# Fitting an antibody to the strands and loops of a lipoyl domain

A surface that mixes small hydrophobic side chains, acidic groups and exposed backbone poses a chemical problem: a binder must cover the greasy parts without leaving the polar ones short of partners. Here that surface belonged to a lipoyl domain-containing protein from Actinomadura, possibly represented by just one domain, and the binder was an antibody Fv.

Target: MESALVPLVVPQLGTAMDEVAVSRWLVQVGDAVRRGDPVVEIEAAKATSELEAPVDGVVTAIHVAEDAEIEVGQLLAEFEDRS

Starting design: VH: QVQLPESGPRLVKPSETLSLTCSVSGESVSSSHYAWTWIRQHPGKGLEWIGNIFASEMTFYSPSLKTRLTISIDTSKNQFYLRLNSATAADTAVYYCARIKFVRAEGPGISYKMDVWGQGTTVTVSS VL: DIVMTQSPLSLPVTPGEPASISCRSSQSLLSGGGSSTLDWYLQKPGQSPQLLIYLVSKRASGVPDRFSGSGSGTYFTLKISRVEAEDVGVYYCMQSILVFPTFGQGTKVEIK

Predicted complex (target, then binder):
Amino acid sequence: MESALVPLVVPQLGTAMDEVAVSRWLVQVGDAVRRGDPVVEIEAAKATSELEAPVDGVVTAIHVAEDAEIEVGQLLAEFEDRS
Amino acid sequence: QVQLPESGPRLVKPSETLSLTCSVSGESVSSSHYAWTWIRQHPGKGLEWIGNIFASEMTFYSPSLKTRLTISIDTSKNQFYLRLNSATAADTAVYYCARIKFVRAEGPGISYKMDVWGQGTTVTVSS
Amino acid sequence: DIVMTQSPLSLPVTPGEPASISCRSSQSLLSGGGSSTLDWYLQKPGQSPQLLIYLVSKRASGVPDRFSGSGSGTYFTLKISRVEAEDVGVYYCMQSILVFPTFGQGTKVEIK
């Protein structure tokens, strides 16, 4: 069985991505997830977005605290692909 | 033996779209283990990153190019593409595709490396 | 944007002598766990770039042990303990702390 290291990164959510922050984490390290599960809420401008698990697998690391300011392309979390 | 040959027209007229294909063999473009990237090199200059595409088809583009740039994947052909609209002479370069491998850092963290590169294709934008 | 600045930009060398190239980033390249996300690539004359070093100090497959990388945070060094004729080319550092990589300007290593 081969596992893969898969990152979750801040996507481009619109035309302006100034002042983007993690609102809250919906998972913790060690949690099992399925592709498409919401894992983190981020706040950009006045809107909140949920980012989804990129694979079926396990959360292996979270790199950014709640309320931390973040930018497009920044690493948020790591997953081990268990598909 | 992953290979990433680039292909496309070598001469592009100003204002036309520069379109290139990276044909991937030995690895699936849809593998979650990798992402895919375009890099270019102007004559006599250094390397310039153009953009990335992930297996999820999420894209990240160089800020200087993003208004003209599209990168896409076709999993049935195992290829990914570069389209750069409204070409000018400033887009004359050697274009490379490369594979990004995600690697675990010694502490918690991910880095990535461009571990396989295509041979490069020269595109000239000229009348 | 993270700016990568290499020094020197041109490095004439004598075979058998050591060589050293520095790379400085405008921002810390420490990931959340304290590892820095810095690669080195070599482009030999007439060839595409090839990975040389990743994660500051890890040699890619097939890279001779005369190449070593070091550094942390904002300052990094590539060393060649004894330059060989096959080592000529342009060396680039690249940061990968964000998915928006940036390359240094390159250091041209050539036989004098």
């Amino acid at each position: 069985m081969e596992s893969a290291l898969v990152p979750l990164v801040v996507p481009q959510l619109g035309t302006a991505m100034d002042e983007v922050a993690v609102s809250r984490w919906l998972v913790q390290v060690g949690d099992a997830v399925r592709r498409g599960d919401p894992v983190v809420e981020i706040e950009a401008a006045k809107a909140t977005s949920e980012l989804e698990a990129p694979v079926d697998g396990v959360v292996t690391a979270i790199h950014v605290a709640e309320d931390a300011e973040i930018e497009v392309g920044q690493l948020l979390a790591e997953f081990e692909d268990r598909s | 033996q992953v290979q990433l040959p680039e292909s496309g027209p070598r001469l592009v007229k100003p204002s036309e779209t520069l379109s290139l294909t990276c044909s991937v063999s030995g690895e699936s473009v849809s593998s979650s283990h990798y992402a895919w990237t375009w890099i270019r090199q102007h004559p006599g200059k250094g390397l310039e990153w153009i953009g990335n595409i992930f297996a999820s088809e999420m894209t990240f583009y160089s800020p200087s190019l993003k208004t003209r740039l599209t990168i896409s994947i076709d999993t049935s052909k195992n290829q990914f593409y570069l389209r750069l609209n409204s070409a000018t002479a400033a887009d004359t370069a050697v274009y490379y595709c490369a594979r990004i491998k995600f690697v675990r850092a010694e502490g918690p963290g991910i880095s990535y490396k461009m571990d396989v590169w295509g041979q490069g294709t020269t595109v000239t934008v000229s009348s | 944007d993270i700016v990568m600045t290499q020094s020197p930009l041109s490095l004439p060398v004598t075979p058998g002598e050591p060589a050293s190239i520095s790379c400085r980033s405008s921002q810390s390249l420490l990931s959340g766990g304290g590892s820095s996300t810095l690669d080195w690539y070599l482009q030999k004359p007439g060839q595409s770039p090839q990975l040389l070093i990743y994660l500051v100090s890890k040699r890619a497959s097939g890279v001779p042990d005369r190449f070593s990388g070091s550094g942390s945070g904002t300052y990094f060094t590539l060393k060649i303990s004894r330059v060989e004729a096959e080592d000529v080319g342009v060396y680039y550092c690249m940061q990968s702390i964000l998915v928006f990589p940036t390359f240094g300007q390159g250091t041209k290593v050539e036989i004098k």

All structures were modelled, and every verdict on binding was a prediction drawn from them, not a measurement. Numbering ran sequentially along each chain. Binder residues are marked VH or VL, and unmarked residues are the target's. Each trial was compared with the parent, the best design up to that point.

## CDR-H3 and CDR-H1 along the strands

Trial 1, VH Ile110Leu, ranked better and became the parent. The isoleucine had rested on Leu5, Pro7, Leu75 and Glu78, with a backbone hydrogen bond to Glu78. Leucine touched Val9 and Leu75, while VH Phe54 reached Val9, VH Phe102 reached Leu5 and VH Val103 met Glu2. Moving the side-chain branch away from the backbone may have let neighbouring residues settle onto this hydrophobic patch.

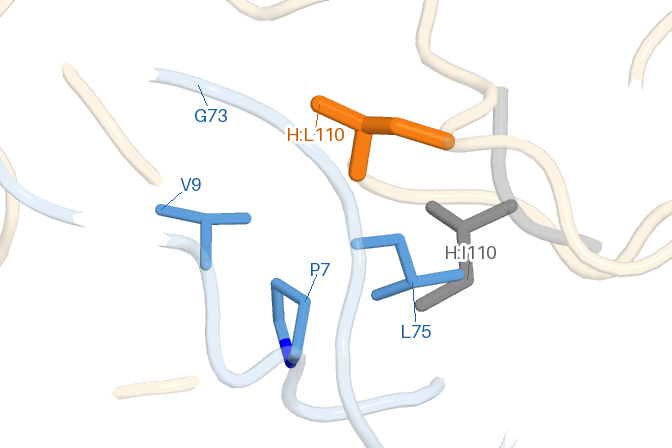
VH Ile110Leu near Pro7, Val9 and Leu75, with the old binder laid onto the new pose, the old side chain gray, the new one orange and target residues blue. Only one of the repeated predictions is pictured each time, with dashes for its possible hydrogen bonds; some don't hold up in repeat predictions, and the text doesn't count them.

In trial 2, VH Ser32Ala was predicted to improve binding and was carried forward. Serine had lain against Val6 and hydrogen-bonded to Asp81, whereas alanine only grazed Val6 and its surroundings. VH His33 took over both roles, although VH Val103 left Glu2. The benefit may therefore have come from rearrangement of the loop.

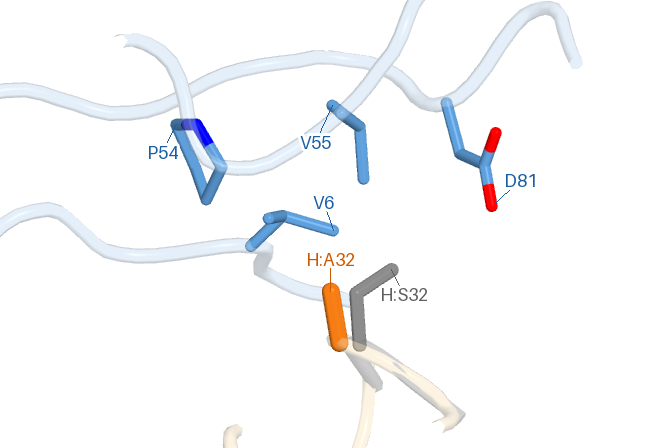
VH Ser32Ala with Val6, Pro54, Val55 and Asp81.

## The CDR-L1 periphery

VL Leu30Ser, in trial 3, ranked about level with the parent and was not kept. Neither side chain made lasting contact with the target. A salt bridge between VH Lys101 and Glu2 disappeared without evident cost.

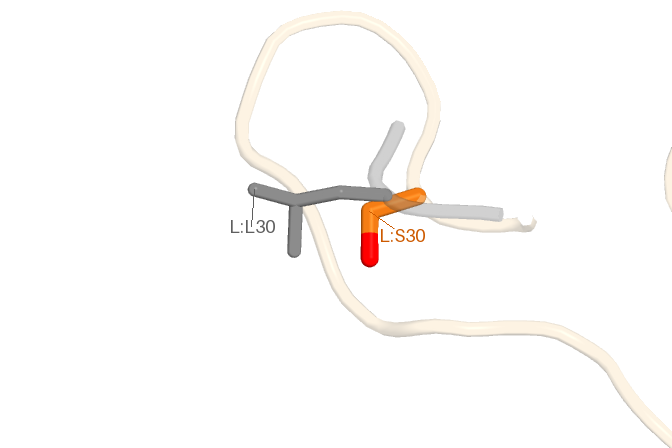
VL Leu30Ser, with no target residue close enough to draw.

## The patch around Leu75

Trial 4 tested the reversal VH Leu110Ile, which ranked far worse. Leucine had sat on Pro7 and Leu75, and isoleucine added Leu5 and Glu78. However, VH Phe102 lost Leu5, VH Arg104 lost a backbone hydrogen bond to Ser3, and VH His33 slid from Val6 to Ala4. In this parent, isoleucine apparently made its extra contacts at its neighbours' expense.

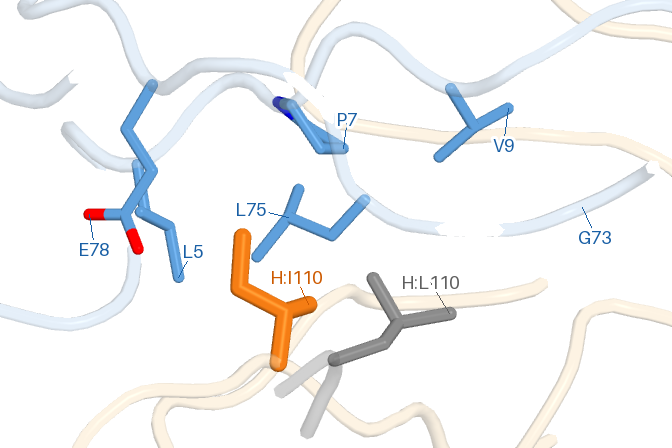
VH Leu110Ile among Leu5, Pro7, Leu75 and Glu78.

Predicted affinity was also far lower with VH Leu110Asp in trial 5. Aspartate gave up Pro7, touched Leu5 and Leu75, and hydrogen-bonded to His63, while VH His33 lost its bond to Asp81. The new carboxylate lay close to Glu78, so charge repulsion and the cost of shedding water probably outweighed the new bond.

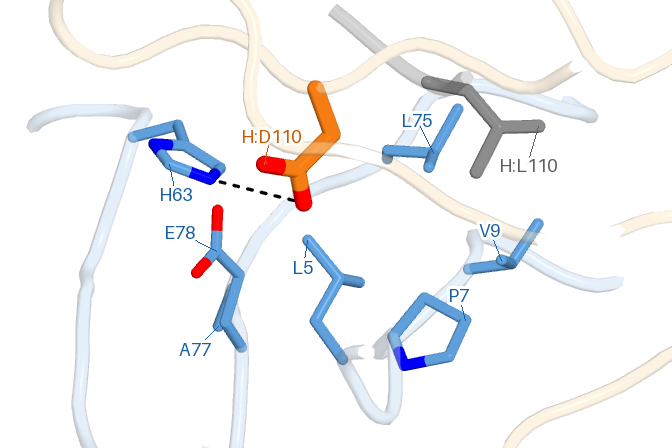
VH Leu110Asp with Leu5, His63, Leu75 and Glu78.

Trial 6 combined VH His33Lys with VH Leu110Ile and was expected to give a weaker binder. Lysine touched Ala4 in place of histidine's contacts with Val6 and Asp81. Isoleucine again spread onto Leu5 and Glu78, and the Leu5 contact of VH Phe102 and the Ser3 bond of VH Arg104 again vanished. The resemblance to trial 4 suggested that isoleucine contributed to the loss. The parent stayed.

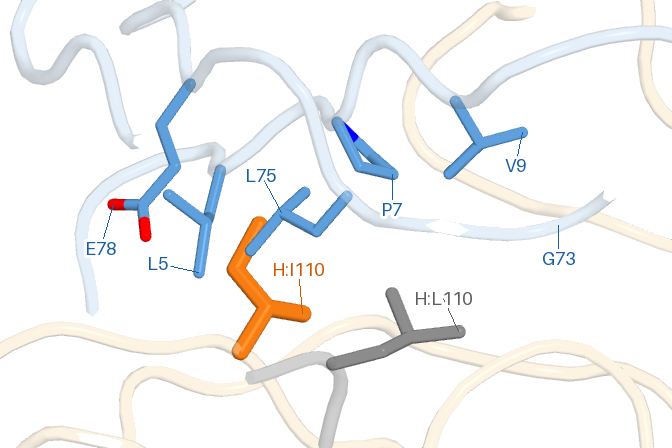
VH Leu110Ile, from the paired substitution, near Leu5, Pro7, Leu75 and Glu78.

## The light chain and the Val72 loop

In trial 7, VL Gly32Leu together with VL Phe100Gln ranked better, and both entered the parent. Glycine had made no persistent contact, and leucine only brushed His63 and Val64. Phenylalanine had leaned on Val72, whereas glutamine hydrogen-bonded to its backbone, a plausible match for an exposed peptide group. The heavy chain adjusted too: the VH Gly109 backbone bonded to His63, VH His33 exchanged Val6 and Asp81 for Ala4, and VH Arg104 released Ser3. This trial could not apportion the credit.

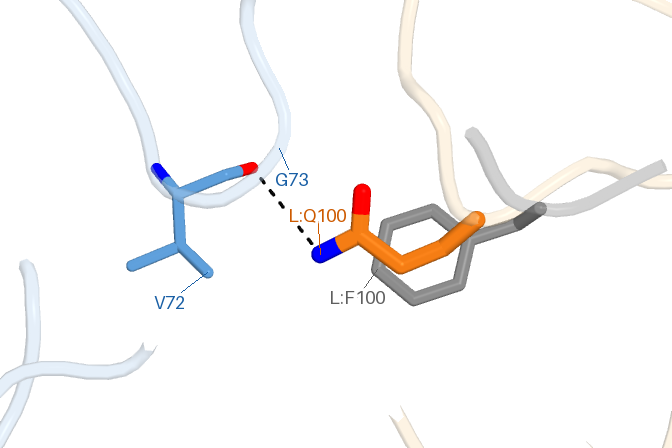
VL Phe100Gln beside Val72 and Gly73.

VL Ile97Leu was predicted to be tolerated in trial 8, without displacing the parent. Both isomers merely skimmed Gly73, so their shapes probably mattered little, even though VH Met58 lost touch with Val9.

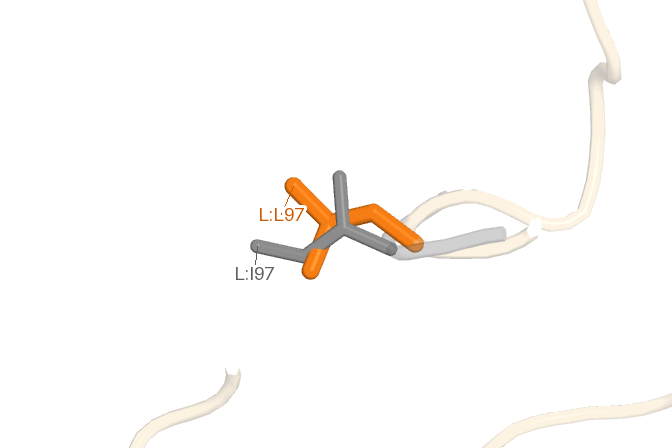
VL Ile97Leu, with no target residue near enough to show.

Trial 9, VL Gln100Leu, was predicted to impair binding and was dropped. Leucine could not form glutamine's hydrogen bond and made only glancing contact with Gln12 and Val72. VH Phe60 and VH Tyr61 picked up Gln12, but VH Gly109 lost His63 and VH Met58 lost Val9. This supported a role for the glutamine amide, although the share of VL Leu32 in trial 7 remained unknown.

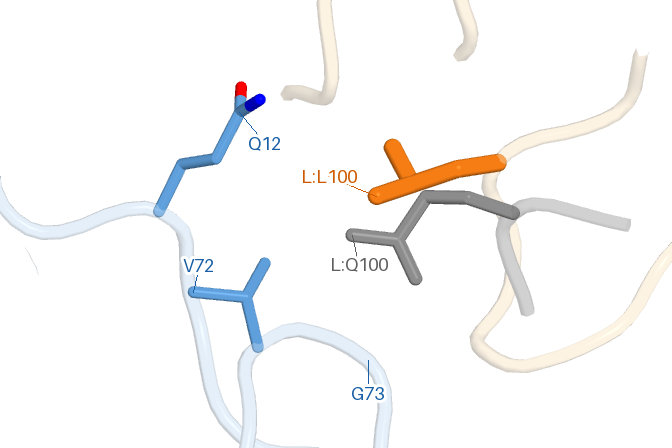
VL Gln100Leu with Gln12, Val72 and Gly73.

The pairing of VH Pro108Ser and VL Leu98Gly in trial 10 was predicted to be severely damaging. Serine settled against His63, which proline had hardly reached, while glycine abandoned leucine's hold on Glu71, Gly73 and Gln74. The whole pose shifted, and VH Gly109 lost its bond to His63. Removing the leucine was a plausible cause, but replacing a rigid proline could also have loosened CDR-H3.

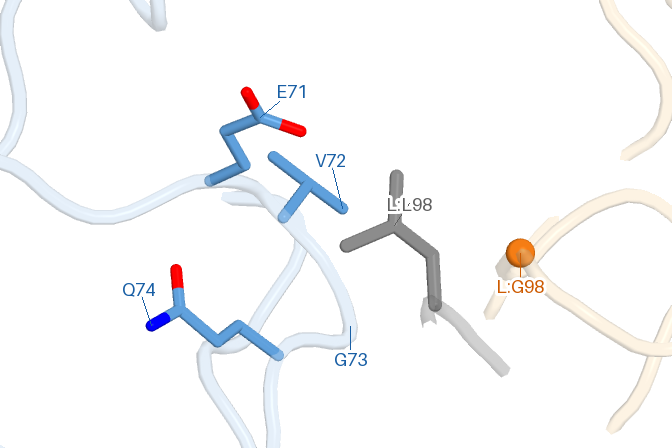
VL Leu98Gly beside Glu71, Val72, Gly73 and Gln74.

## The heavy-chain loops from rim to centre

Trial 11 tried VH His33Lys alone, and predicted affinity was essentially unchanged, so the parent remained. Both residues rested on Ala4. The histidine had already given up Asp81, which may have left little to lose.

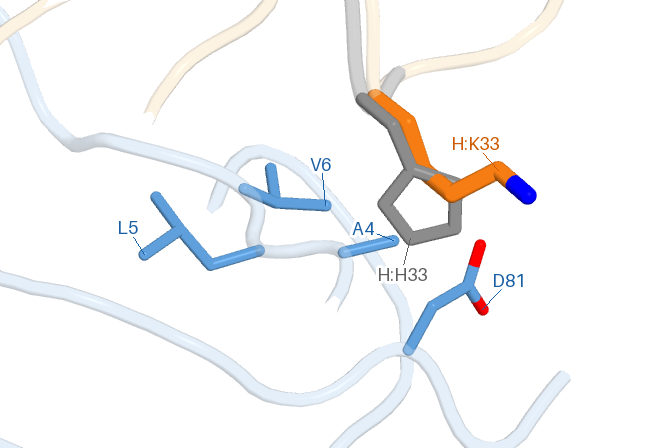
VH His33Lys with Ala4, Val6 and Asp81.

VH Pro108Tyr, in trial 12, likewise ranked about the same and was set aside. Proline's faint contact with His63 disappeared, and tyrosine found no stable partner. Proline thus seemed dispensable, pointing toward VL Leu98Gly in trial 10, although serine was never tested alone.

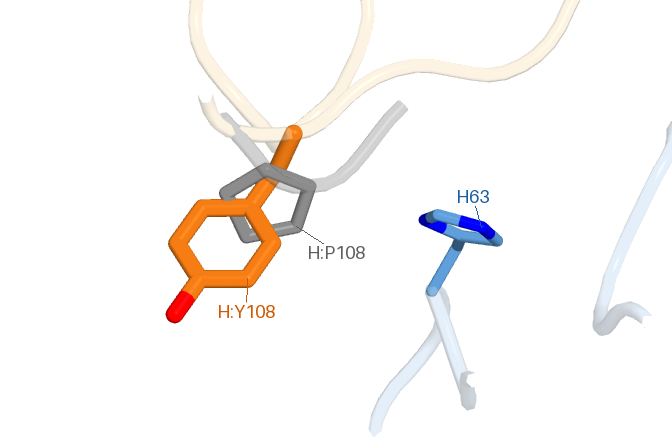
VH Pro108Tyr near His63.

In trial 13, VH Ala55Phe was predicted to be neutral and was not adopted. The ring reached Pro54 and Val55, where alanine had made no lasting contact, and VH Lys101 packed against Glu2. The contacts did not explain why this added coverage brought no gain.

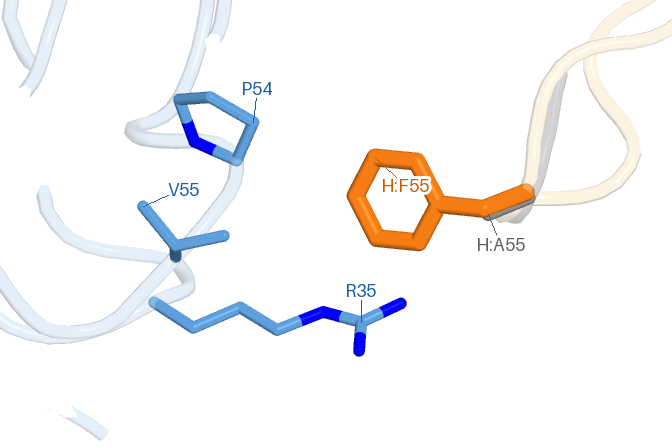
VH Ala55Phe with Arg35, Pro54 and Val55.

Trial 14 repeated VH His33Lys with VH Leu110Ile, and this time the pair ranked level with the parent, which was retained. Lysine kept the Ala4 contact. Isoleucine preserved leucine's contacts with Leu5, His63, Leu75 and Glu78 and added Pro7, with no losses elsewhere. Leucine's earlier advantage therefore seemed to depend on the surrounding interface, which trial 7 had altered.

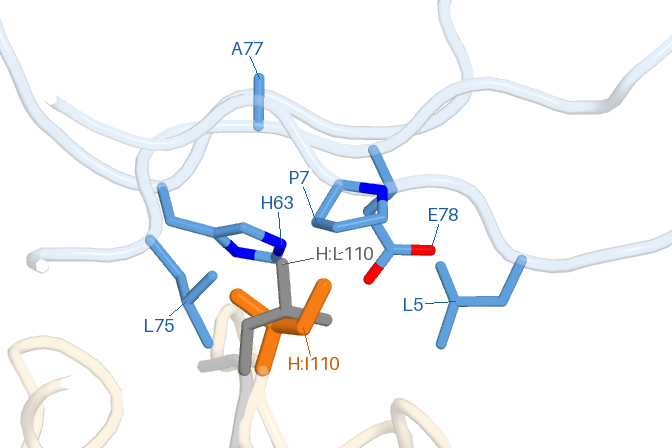
VH Leu110Ile with Leu5, Pro7, His63, Leu75 and Glu78.

With VH Arg104Thr and VH Tyr112Asn, trial 15 ranked far worse. Arginine had formed a salt bridge with Glu78, while tyrosine had no regular target contact. The variant could not be placed reliably on the target, so its contacts were unknown. Loss of the charge pair may have mattered, but so may any support that tyrosine gave the loop.

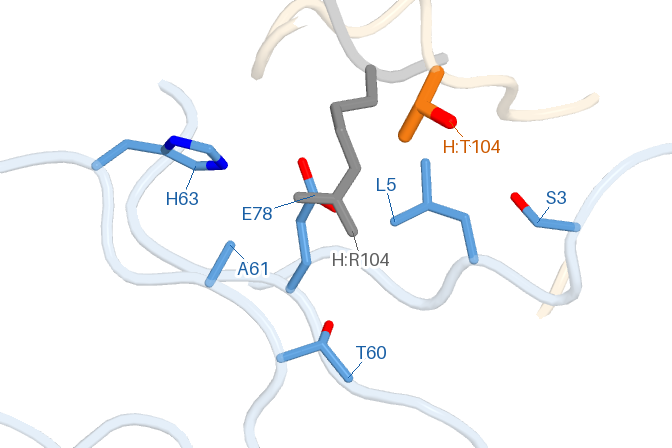
VH Arg104Thr with Ser3, Leu5, His63 and Glu78.

VH Ser56Asp left predicted binding about the same in trial 16 and was not kept. Serine had stayed clear of the target, and aspartate only just reached Arg35, probably too loosely for their opposite charges to help.

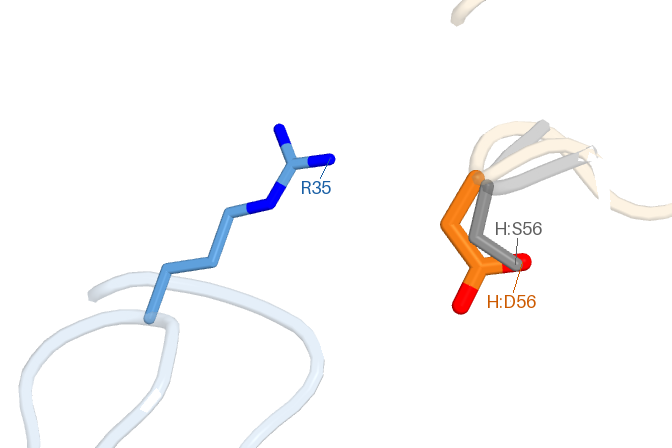
VH Ser56Asp near Arg35.

## The assembled interface

The best design came from trial 7 and carried VH Ser32Ala, VH Ile110Leu, VL Gly32Leu and VL Phe100Gln. It ranked far better than the start, and its interface was predicted with confidence.

Final design: VH: QVQLPESGPRLVKPSETLSLTCSVSGESVSSAHYAWTWIRQHPGKGLEWIGNIFASEMTFYSPSLKTRLTISIDTSKNQFYLRLNSATAADTAVYYCARIKFVRAEGPGLSYKMDVWGQGTTVTVSS VL: DIVMTQSPLSLPVTPGEPASISCRSSQSLLSLGGSSTLDWYLQKPGQSPQLLIYLVSKRASGVPDRFSGSGSGTYFTLKISRVEAEDVGVYYCMQSILVQPTFGQGTKVEIK

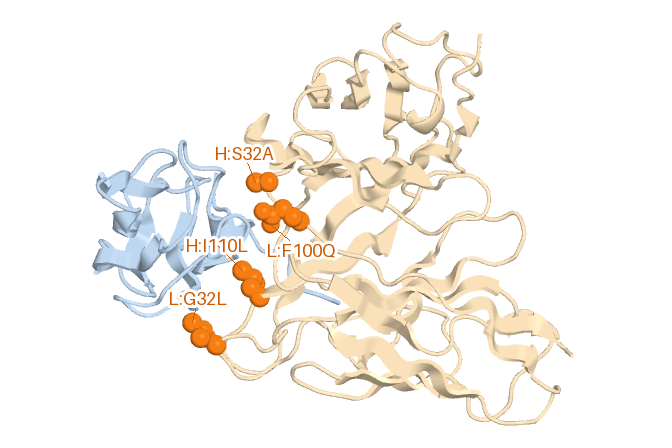
The final complex, with the target pale blue, the binder pale orange and side chains that differ from the start as orange spheres.

The predictions favored hydrophobic cover over Leu5, Pro7 and Leu75, supplied by VH Phe102 and VH Leu110. Leucine was the safer choice at VH 110, since isoleucine matched it only in the later background. VH Phe54, VH Met58, VH Phe60 and VL Val99 covered the area around Val9, though they were never varied.

At the loop from Glu71 to Gln74, the models favored a hydrogen-bonding glutamine at VL 100 and, less certainly, a substantial hydrophobic side chain at VL 98. Basic residues met the acidic edge: VH Arg104 paired with Glu78, and VH Lys101 and VH Lys113 with Glu2, though none was replaced alone. Alanine was preferred to serine at VH 32, while extra bulk at VH 55 or VH 108 earned nothing.

The predictions argued against placing an acid beside Glu78, exchanging the VL 100 amide for leucine, and making the paired changes that removed VL Leu98 or VH Arg104.